User: The target is a bacterial four helix bundle protein: MTPQELRARTKRFAIDIVKIARSVPREWYVRVIGGQLLRAGTAVAANYRVCCRARSDREFCAKMGVVVEESDESQLWLELLAVAHSRMNTSEYRRVMKEAAELTAIFTASHSTAKANLQRRARERVRKRSQNAQGSSS

The starting nanobody, numbered sequentially along the chain, is: QVQLQESGGGLVQAGGSLRLSCAASGNTDIIDAIGWYRQAPGKEREFVAGILRRGAFYADSVKGRFTISRDNAKNTVYLQMNSLKPEDTAVYYCAAIAFLEDVEYWGQGTQVTVSS

Modelled complex:
Amino acid sequence: MTPQELRARTKRFAIDIVKIARSVPREWYVRVIGGQLLRAGTAVAANYRVCCRARSDREFCAKMGVVVEESDESQLWLELLAVAHSRMNTSEYRRVMKEAAELTAIFTASHSTAKANLQRRARERVRKRSQNAQGSSS
Amino acid sequence: QVQLQESGGGLVQAGGSLRLSCAASGNTDIIDAIGWYRQAPGKEREFVAGILRRGAFYADSVKGRFTISRDNAKNTVYLQMNSLKPEDTAVYYCAAIAFLEDVEYWGQGTQVTVSS
């Protein structure tokens, strides 16, 4: 999946989250949960766009961590929403819940890869310095 | 089964303060949220303040004047009402909400009257 395709997918996810948050009933605790869902779910798309503009691997890794946190948090709020308001468990809700889980898995994998790449590059810099020091001392 | 008992209502002059208490008893472990509501004569019951496991939430009309807090050892939720106005006059109810059981438990209410 290309970054462009994933940007579009996260935007669609954010739109679906907005629609769900707008449809919640008036009960204060459901509205509170809906508001939390709205913040976390839209932040997935917003922070992924920031990842796409990262200027370094370190910046990308840090921002991807935020995307993982927001997508996982979105799952929590969706689960709590269906518990607090049982009539929310519609086919549209279940589709969005499945999408939240899939995005979390995608971003978790991307974040793990980004961390591994940073560690590899750090080890390579240490190895090159050791080689240069040995060559210089000759 | 959860029972709620409100206390602390009364007559107070505008600008004054009252603290309401909502004591919960019975199977309180199932409670996910506790809220305060009020109903003025001829009006619908409206949300005032609520507390979830994390955090307190307020209606716009009471923000900055009312504070909700919880004492878990006493299974009691408090509503501290400061800078009271005549429009705060109402019967105040506490309600405990159990999400999984899809039930609400209500107290009988306590009258708050704010004179000008």

Reply: All structures and binding changes here are computed predictions, not laboratory measurements.

User: The binder's Ile51, in CDR2, only grazes the target's Trp28. Is complex formation favoured or disfavoured by I51L?

Reply: Neither; predicted formation is about the same, so the starting design remains the incumbent. Leucine grazes Trp28 too, and exchanging similar hydrophobic side chains at so marginal a contact probably changes little.

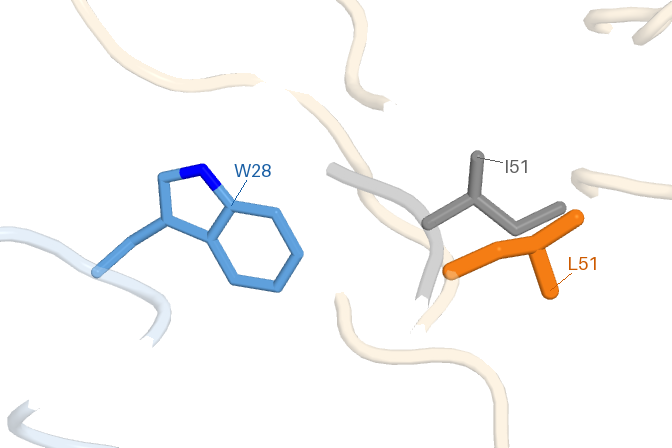
I51L beside Trp28, with the old side chain gray, the new one orange and target residues blue. Only one of the repeated predictions is pictured each time, with dashes for its possible hydrogen bonds; the text goes by what most predictions agree on, which may be fewer bonds.

User: The binder's Ile34, in CDR1, also brushes Trp28. Does I34L disrupt association?

Reply: No, predicted association is essentially unaffected, and the incumbent stays. Leucine is just as peripheral.

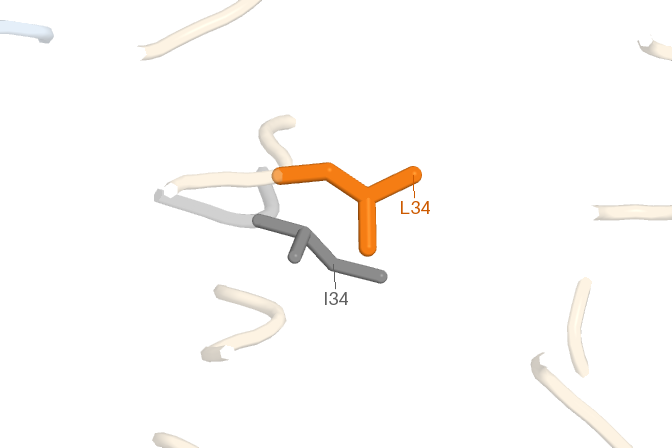
I34L, with no target residue near enough to draw.

User: In CDR2, Leu52 rests on the target's Trp28, and Phe57 on Trp28 and Val32. In CDR3, Ile97 meets the target's Tyr29, and Leu100 its Val83. Would L52Y/F57K/I97L/L100F be expected to raise or lower binding?

Reply: Lower it, most likely, so it is dropped. The candidate cannot be placed reliably on the target. Larger rings might crowd the interface, or lysine's charge might suit it poorly, but no substitution can be singled out.

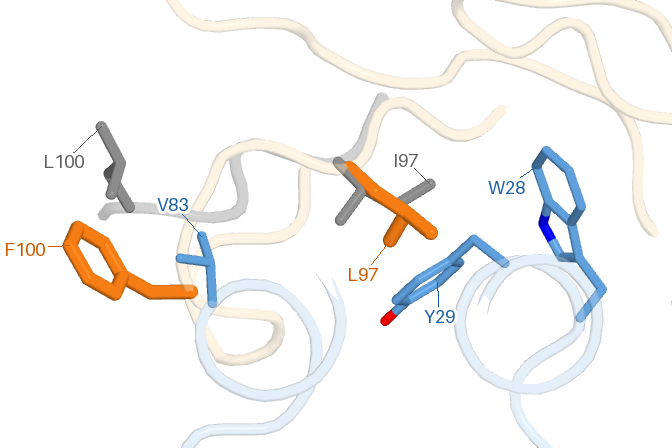
L100F and I97L laid onto the incumbent's pose, with Trp28, Tyr29 and Val83.

User: The binder's Ile34 and Gly35 in CDR1, and Gly50 and Ile51 in CDR2, all skim Trp28. Up, down or flat for I34N/G35L/G50H/I51L?

Reply: Down, by prediction, and the incumbent holds. The binding geometry is uncertain. Glycines have no side chain, so replacing them may fill space that Trp28 needs, though losing hydrophobic Ile34 could also matter.

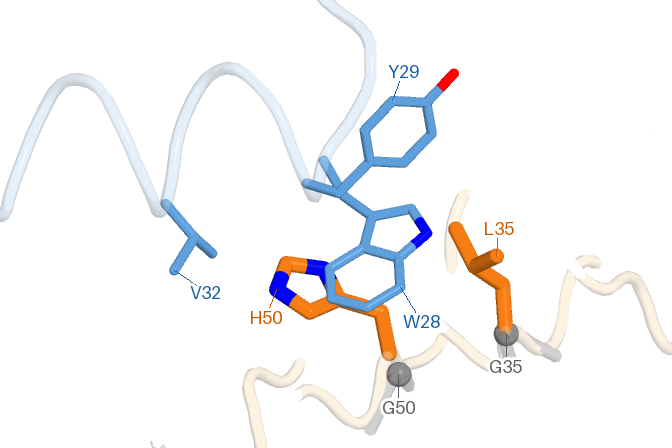
G50H and G35L laid onto the incumbent's pose, with Trp28, Tyr29 and Val32.

User: What happens to binding with L52I alone, where the binder's leucine lies against Trp28?

Reply: It likely stays put, and the leucine is retained. Isoleucine preserves size and hydrophobicity, but its modelled placement is too doubtful to read contacts from.

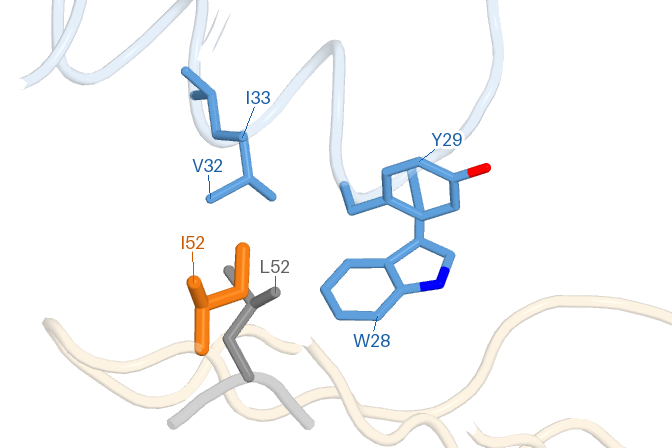
L52I with Trp28, Tyr29, Val32 and Ile33.

User: The binder's Phe99, in CDR3, nestles among the target's Tyr29, Ile33, Val83 and Ala84. Leu100 touches Val83, Glu104 hydrogen-bonds to Tyr29, and Ile51 grazes Trp28. Is complex formation favoured by I51W/F99W/L100M/E104F?

Reply: It is predicted to be disfavoured, so nothing carries forward. No dependable arrangement emerges. Added bulk or the loss of glutamate's hydrogen bond could each be responsible.

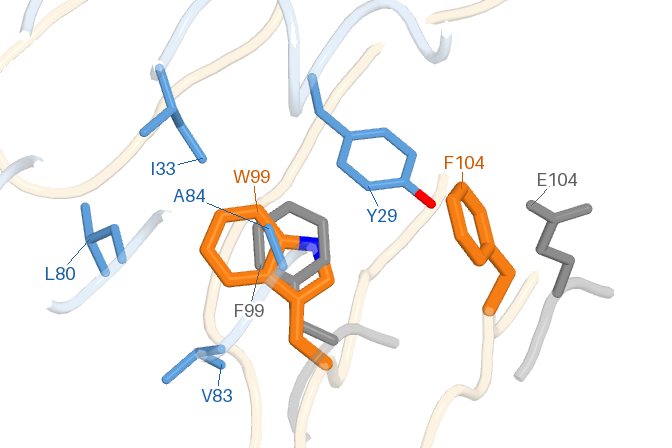
F99W and E104F with Tyr29, Ile33, Leu80, Val83 and Ala84.

User: Does F99H alone, replacing the binder's ring amid Tyr29, Ile33, Val83 and Ala84, disrupt association?

Reply: Yes, predicted association is disrupted, and Phe99 stays. The complex is poorly defined. Histidine keeps a ring, but a smaller, more polar one, which probably suits this hydrophobic patch less well.

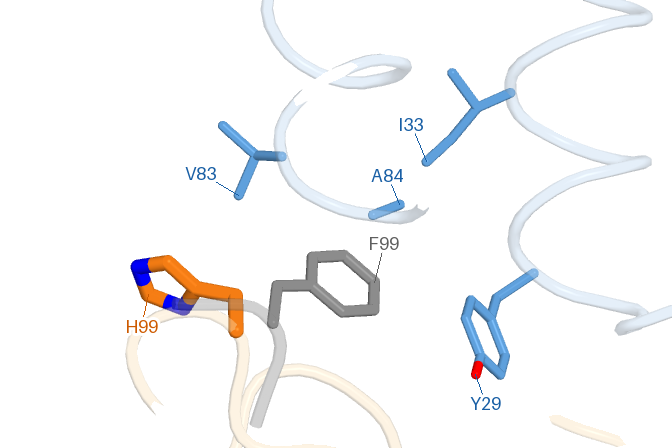
F99H laid onto the incumbent's pose, with Tyr29, Ile33, Val83 and Ala84.

User: Would F99N, at the same patch, be expected to raise or lower binding?

Reply: Lower it, most likely, and it is set aside. Again the docking is unreliable. Like histidine, asparagine offers less nonpolar surface and brings polar groups that are costly to bury.

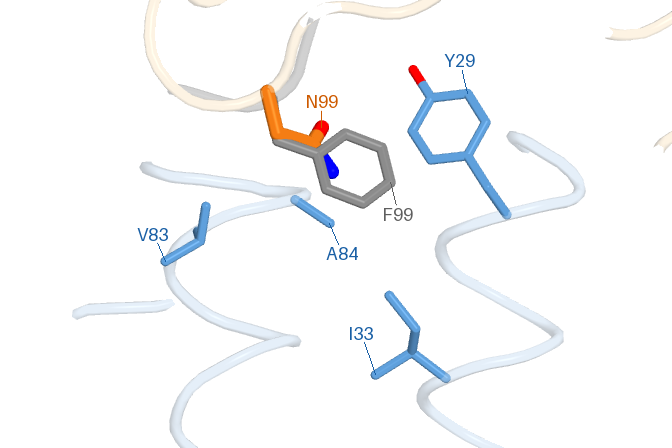
F99N laid onto the incumbent's pose, with Tyr29, Ile33, Val83 and Ala84.

User: The binder's Gly55, in CDR2, has no consistent contact with the target. Up, down or flat for G55V?

Reply: Up, by a large predicted margin, making this the incumbent. Val55 reaches the target's Val32 and Gln36. The binder's Leu52 gains Tyr29 and Ile33, and its Arg53 gains Trp77, while framework Tyr37 stops leaning on Trp28. Valine probably adds hydrophobic contact where there was none, and may settle the whole loop against the helices.

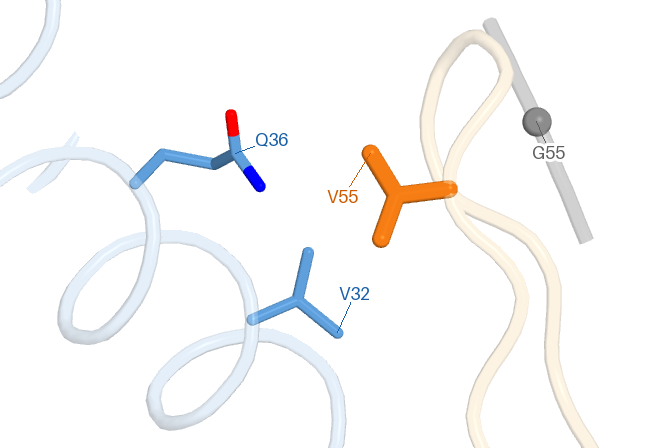
G55V with Val32 and Gln36.

User: What happens to binding with G35E, where the binder's glycine lies at the edge of Trp28?

Reply: It likely goes down sharply, so Gly35 is kept. The candidate has no trustworthy placement. Glutamate adds both bulk and charge; together with the earlier candidate containing Leu35, this suggests there is little room here.

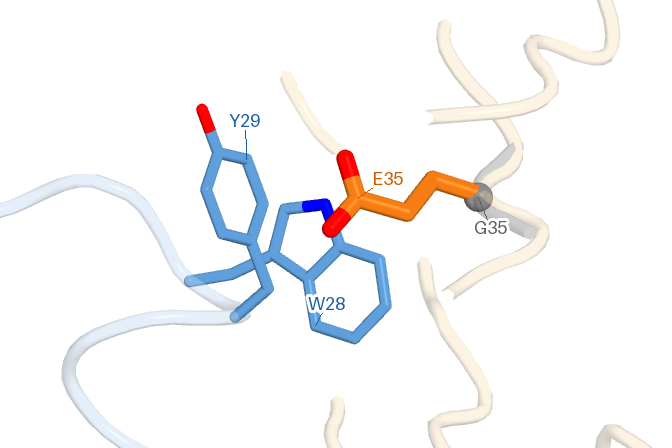
G35E laid onto the incumbent's pose, with Trp28 and Tyr29.

User: With Val55 present, the binder's Ile34 still only brushes Trp28. Is complex formation favoured or disfavoured by I34L now?

Reply: Neither, in the prediction, and Ile34 remains. Leucine makes the same faint contact, so the position seems indifferent to this swap.

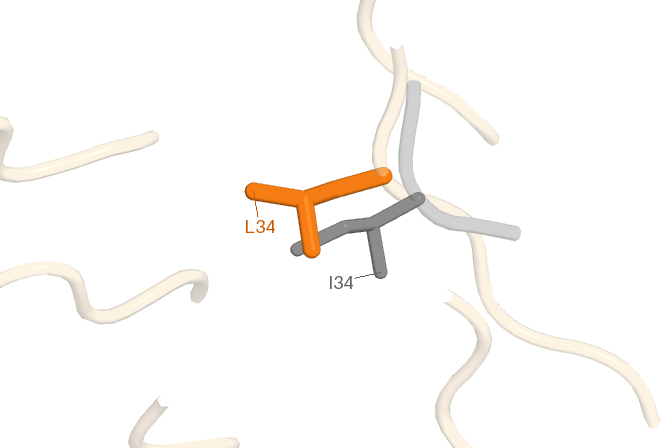
I34L in the Val55 design, with no target residue close enough to show.

User: The binder's Ala33, in CDR1, sits against Trp28, which Ile51 skims. Val55 meets Val32 and Gln36, and Phe99 fills its hydrophobic patch. Does A33I/I51F/V55N/F99I disrupt association?

Reply: Yes, predicted association is severely disrupted, and the incumbent stands. With the geometry unresolved, crowding near Trp28, a polar replacement for Val55 and the missing Phe99 ring are all possible causes.

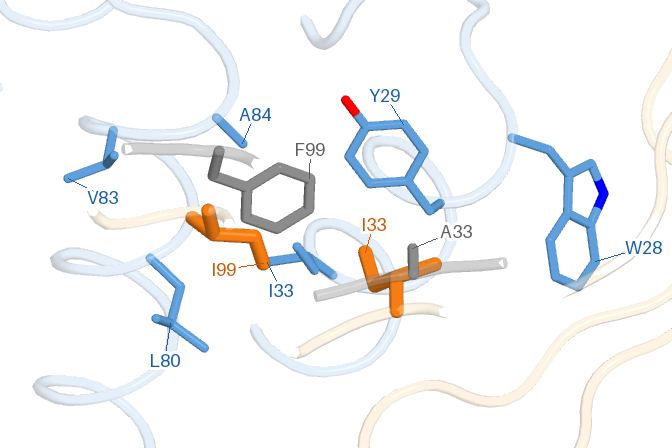
F99I and A33I with Trp28, Tyr29, Ile33, Leu80, Val83 and Ala84.

User: The binder's Leu52 now touches Tyr29 and Ile33, and Arg53 touches Trp77. Phe99 occupies its patch, with Leu100 on Val83. Would L52I/R53L/F99I/L100F be expected to raise or lower binding?

Reply: Lower it, most likely, so it is not adopted. The binder's Ile52 meets Val32 and Ile33, Leu53 keeps Trp77, Phe100 keeps Val83, and Ile97 gains Trp28. Ile99 holds Tyr29, Val83 and Ala84 but loses the target's Ile33. It may fill the patch less completely than phenylalanine, though the other substitutions could contribute.

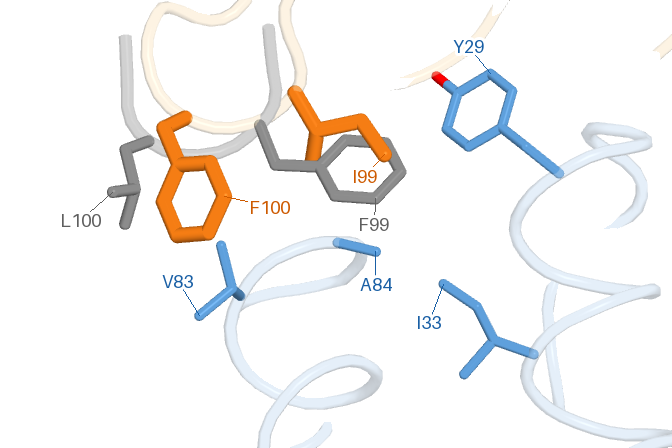
F99I and L100F with Tyr29, Ile33, Val83 and Ala84.

User: The binder's Ile34 and Ile51 graze Trp28, Leu52 contacts Tyr29 and Ile33, and Ile97 contacts Tyr29. Up, down or flat for I34L/I51L/L52I/I97L?

Reply: Down, as modelled, leaving the incumbent in place. Ile52 spreads across Trp28, Tyr29, Val32, Ile33 and Trp77, while the new leucines keep their predecessors' partners. The contacts do not explain the decline.

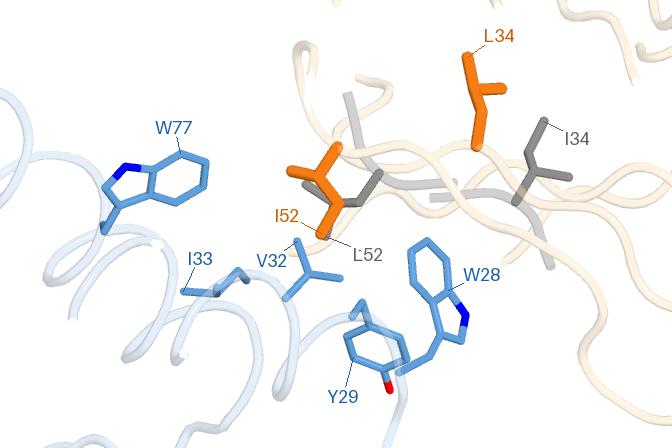
L52I and I34L with Trp28, Tyr29, Val32, Ile33 and Trp77.

User: The binder's Gly35 and Ile51 skim Trp28, Phe57 lies on Trp28, Arg31 and Val32, and Leu100 on Val83. What happens to binding with G35D/I51N/F57L/L100Y?

Reply: It likely falls steeply, and the candidate is discarded. Its orientation on the target is unclear. Aspartate at position 35 is a suspect, given the glutamate result, but is not isolated here.

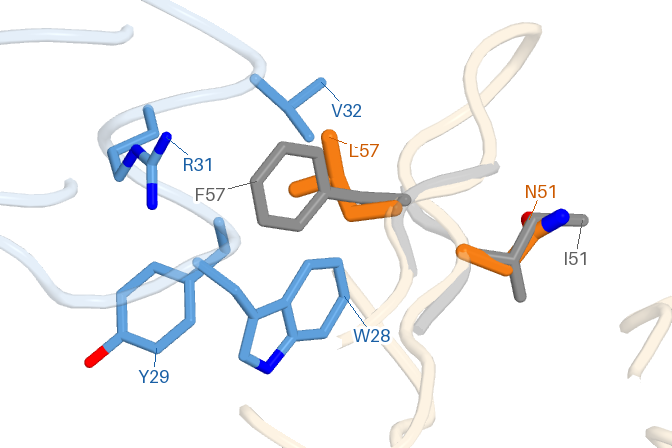
F57L and I51N laid onto the incumbent's pose, with Trp28, Tyr29, Arg31 and Val32.

User: Is complex formation favoured or disfavoured by F57G, which removes the binder's ring from Trp28, Arg31 and Val32?

Reply: Favoured, according to the prediction, and it becomes the incumbent. Gly57 only brushes Val32, but the binder's Tyr37 rests against Trp28 again. Removing the ring may let Trp28 sit better against the framework. Lysine and leucine here came only with other substitutions, so they do not test that idea.

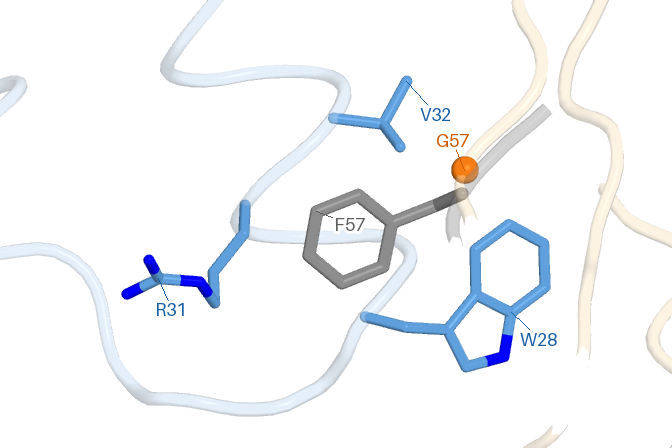
F57G with Trp28, Arg31 and Val32.

User: In this incumbent, Ile51 grazes Trp28, Leu52 touches Tyr29, Ile33 and Trp77, Ile97 meets Tyr29, and Leu100 meets Val83. Does I51L/L52V/I97L/L100V disrupt association?

Reply: No, predicted association is promoted, and these substitutions are all kept. Val52 contacts Trp28, Tyr29, Val32 and Ile33, while Leu51, Leu97 and Val100 retain the old partners. The binder's Arg53 gains Leu76 and Leu80, and Val55 gains Trp77. The shorter valine at 52 may let CDR2 approach more closely, but no single substitution can take the credit.

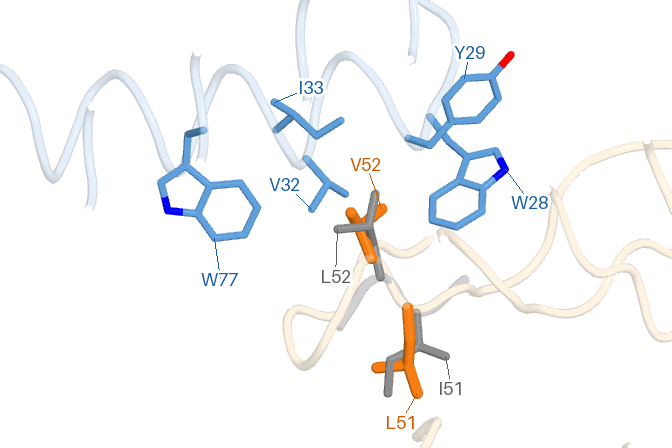
L52V and I51L with Trp28, Tyr29, Val32, Ile33 and Trp77.

User: Which design is best overall?

Reply: That last candidate, carrying I51L/L52V/G55V/F57G/I97L/L100V. It is predicted to bind far better than the start, with moderate confidence in the modelled interface. Its sequence is: QVQLQESGGGLVQAGGSLRLSCAASGNTDIIDAIGWYRQAPGKEREFVAGLVRRVAGYADSVKGRFTISRDNAKNTVYLQMNSLKPEDTAVYYCAALAFVEDVEYWGQGTQVTVSS

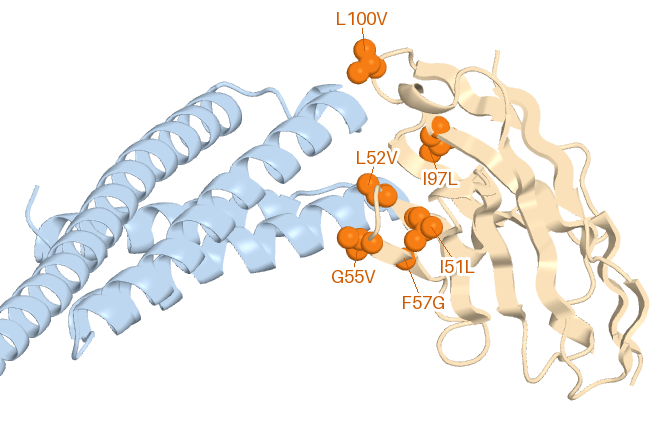
The final complex, with the target pale blue, the binder pale orange and side chains that differ from the start as orange spheres.

User: What does this target want from a binder?

Reply: The predictions favour compact, mostly hydrophobic side chains against its helices. The target's Trp28 is held by the binder's Ala33 and framework Tyr37 and Phe47, with a hydrogen bond from Tyr37. Leaving room nearby appears helpful: glycine is preferred to glutamate at 35 and to phenylalanine at 57.

In CDR2, valine at 55, against the target's Val32, Gln36 and Trp77, brings the clearest predicted gain. Val52 covers Trp28, Tyr29, Val32 and Ile33, and Arg53 lies along Leu76, Trp77 and Leu80. In CDR3, the predictions favour phenylalanine at 99 for the patch of Tyr29, Ile33, Val83 and Ala84, flanked by aliphatic residues at 97 and 100, whose individual preferences are untested.

They argue against polar residues at 99, acidic ones at 35 and, less certainly, added bulk around Trp28. Swapping isoleucine for leucine at 34 or 51 alone offers little, and a wider spread of contacts does not by itself mean better predicted binding.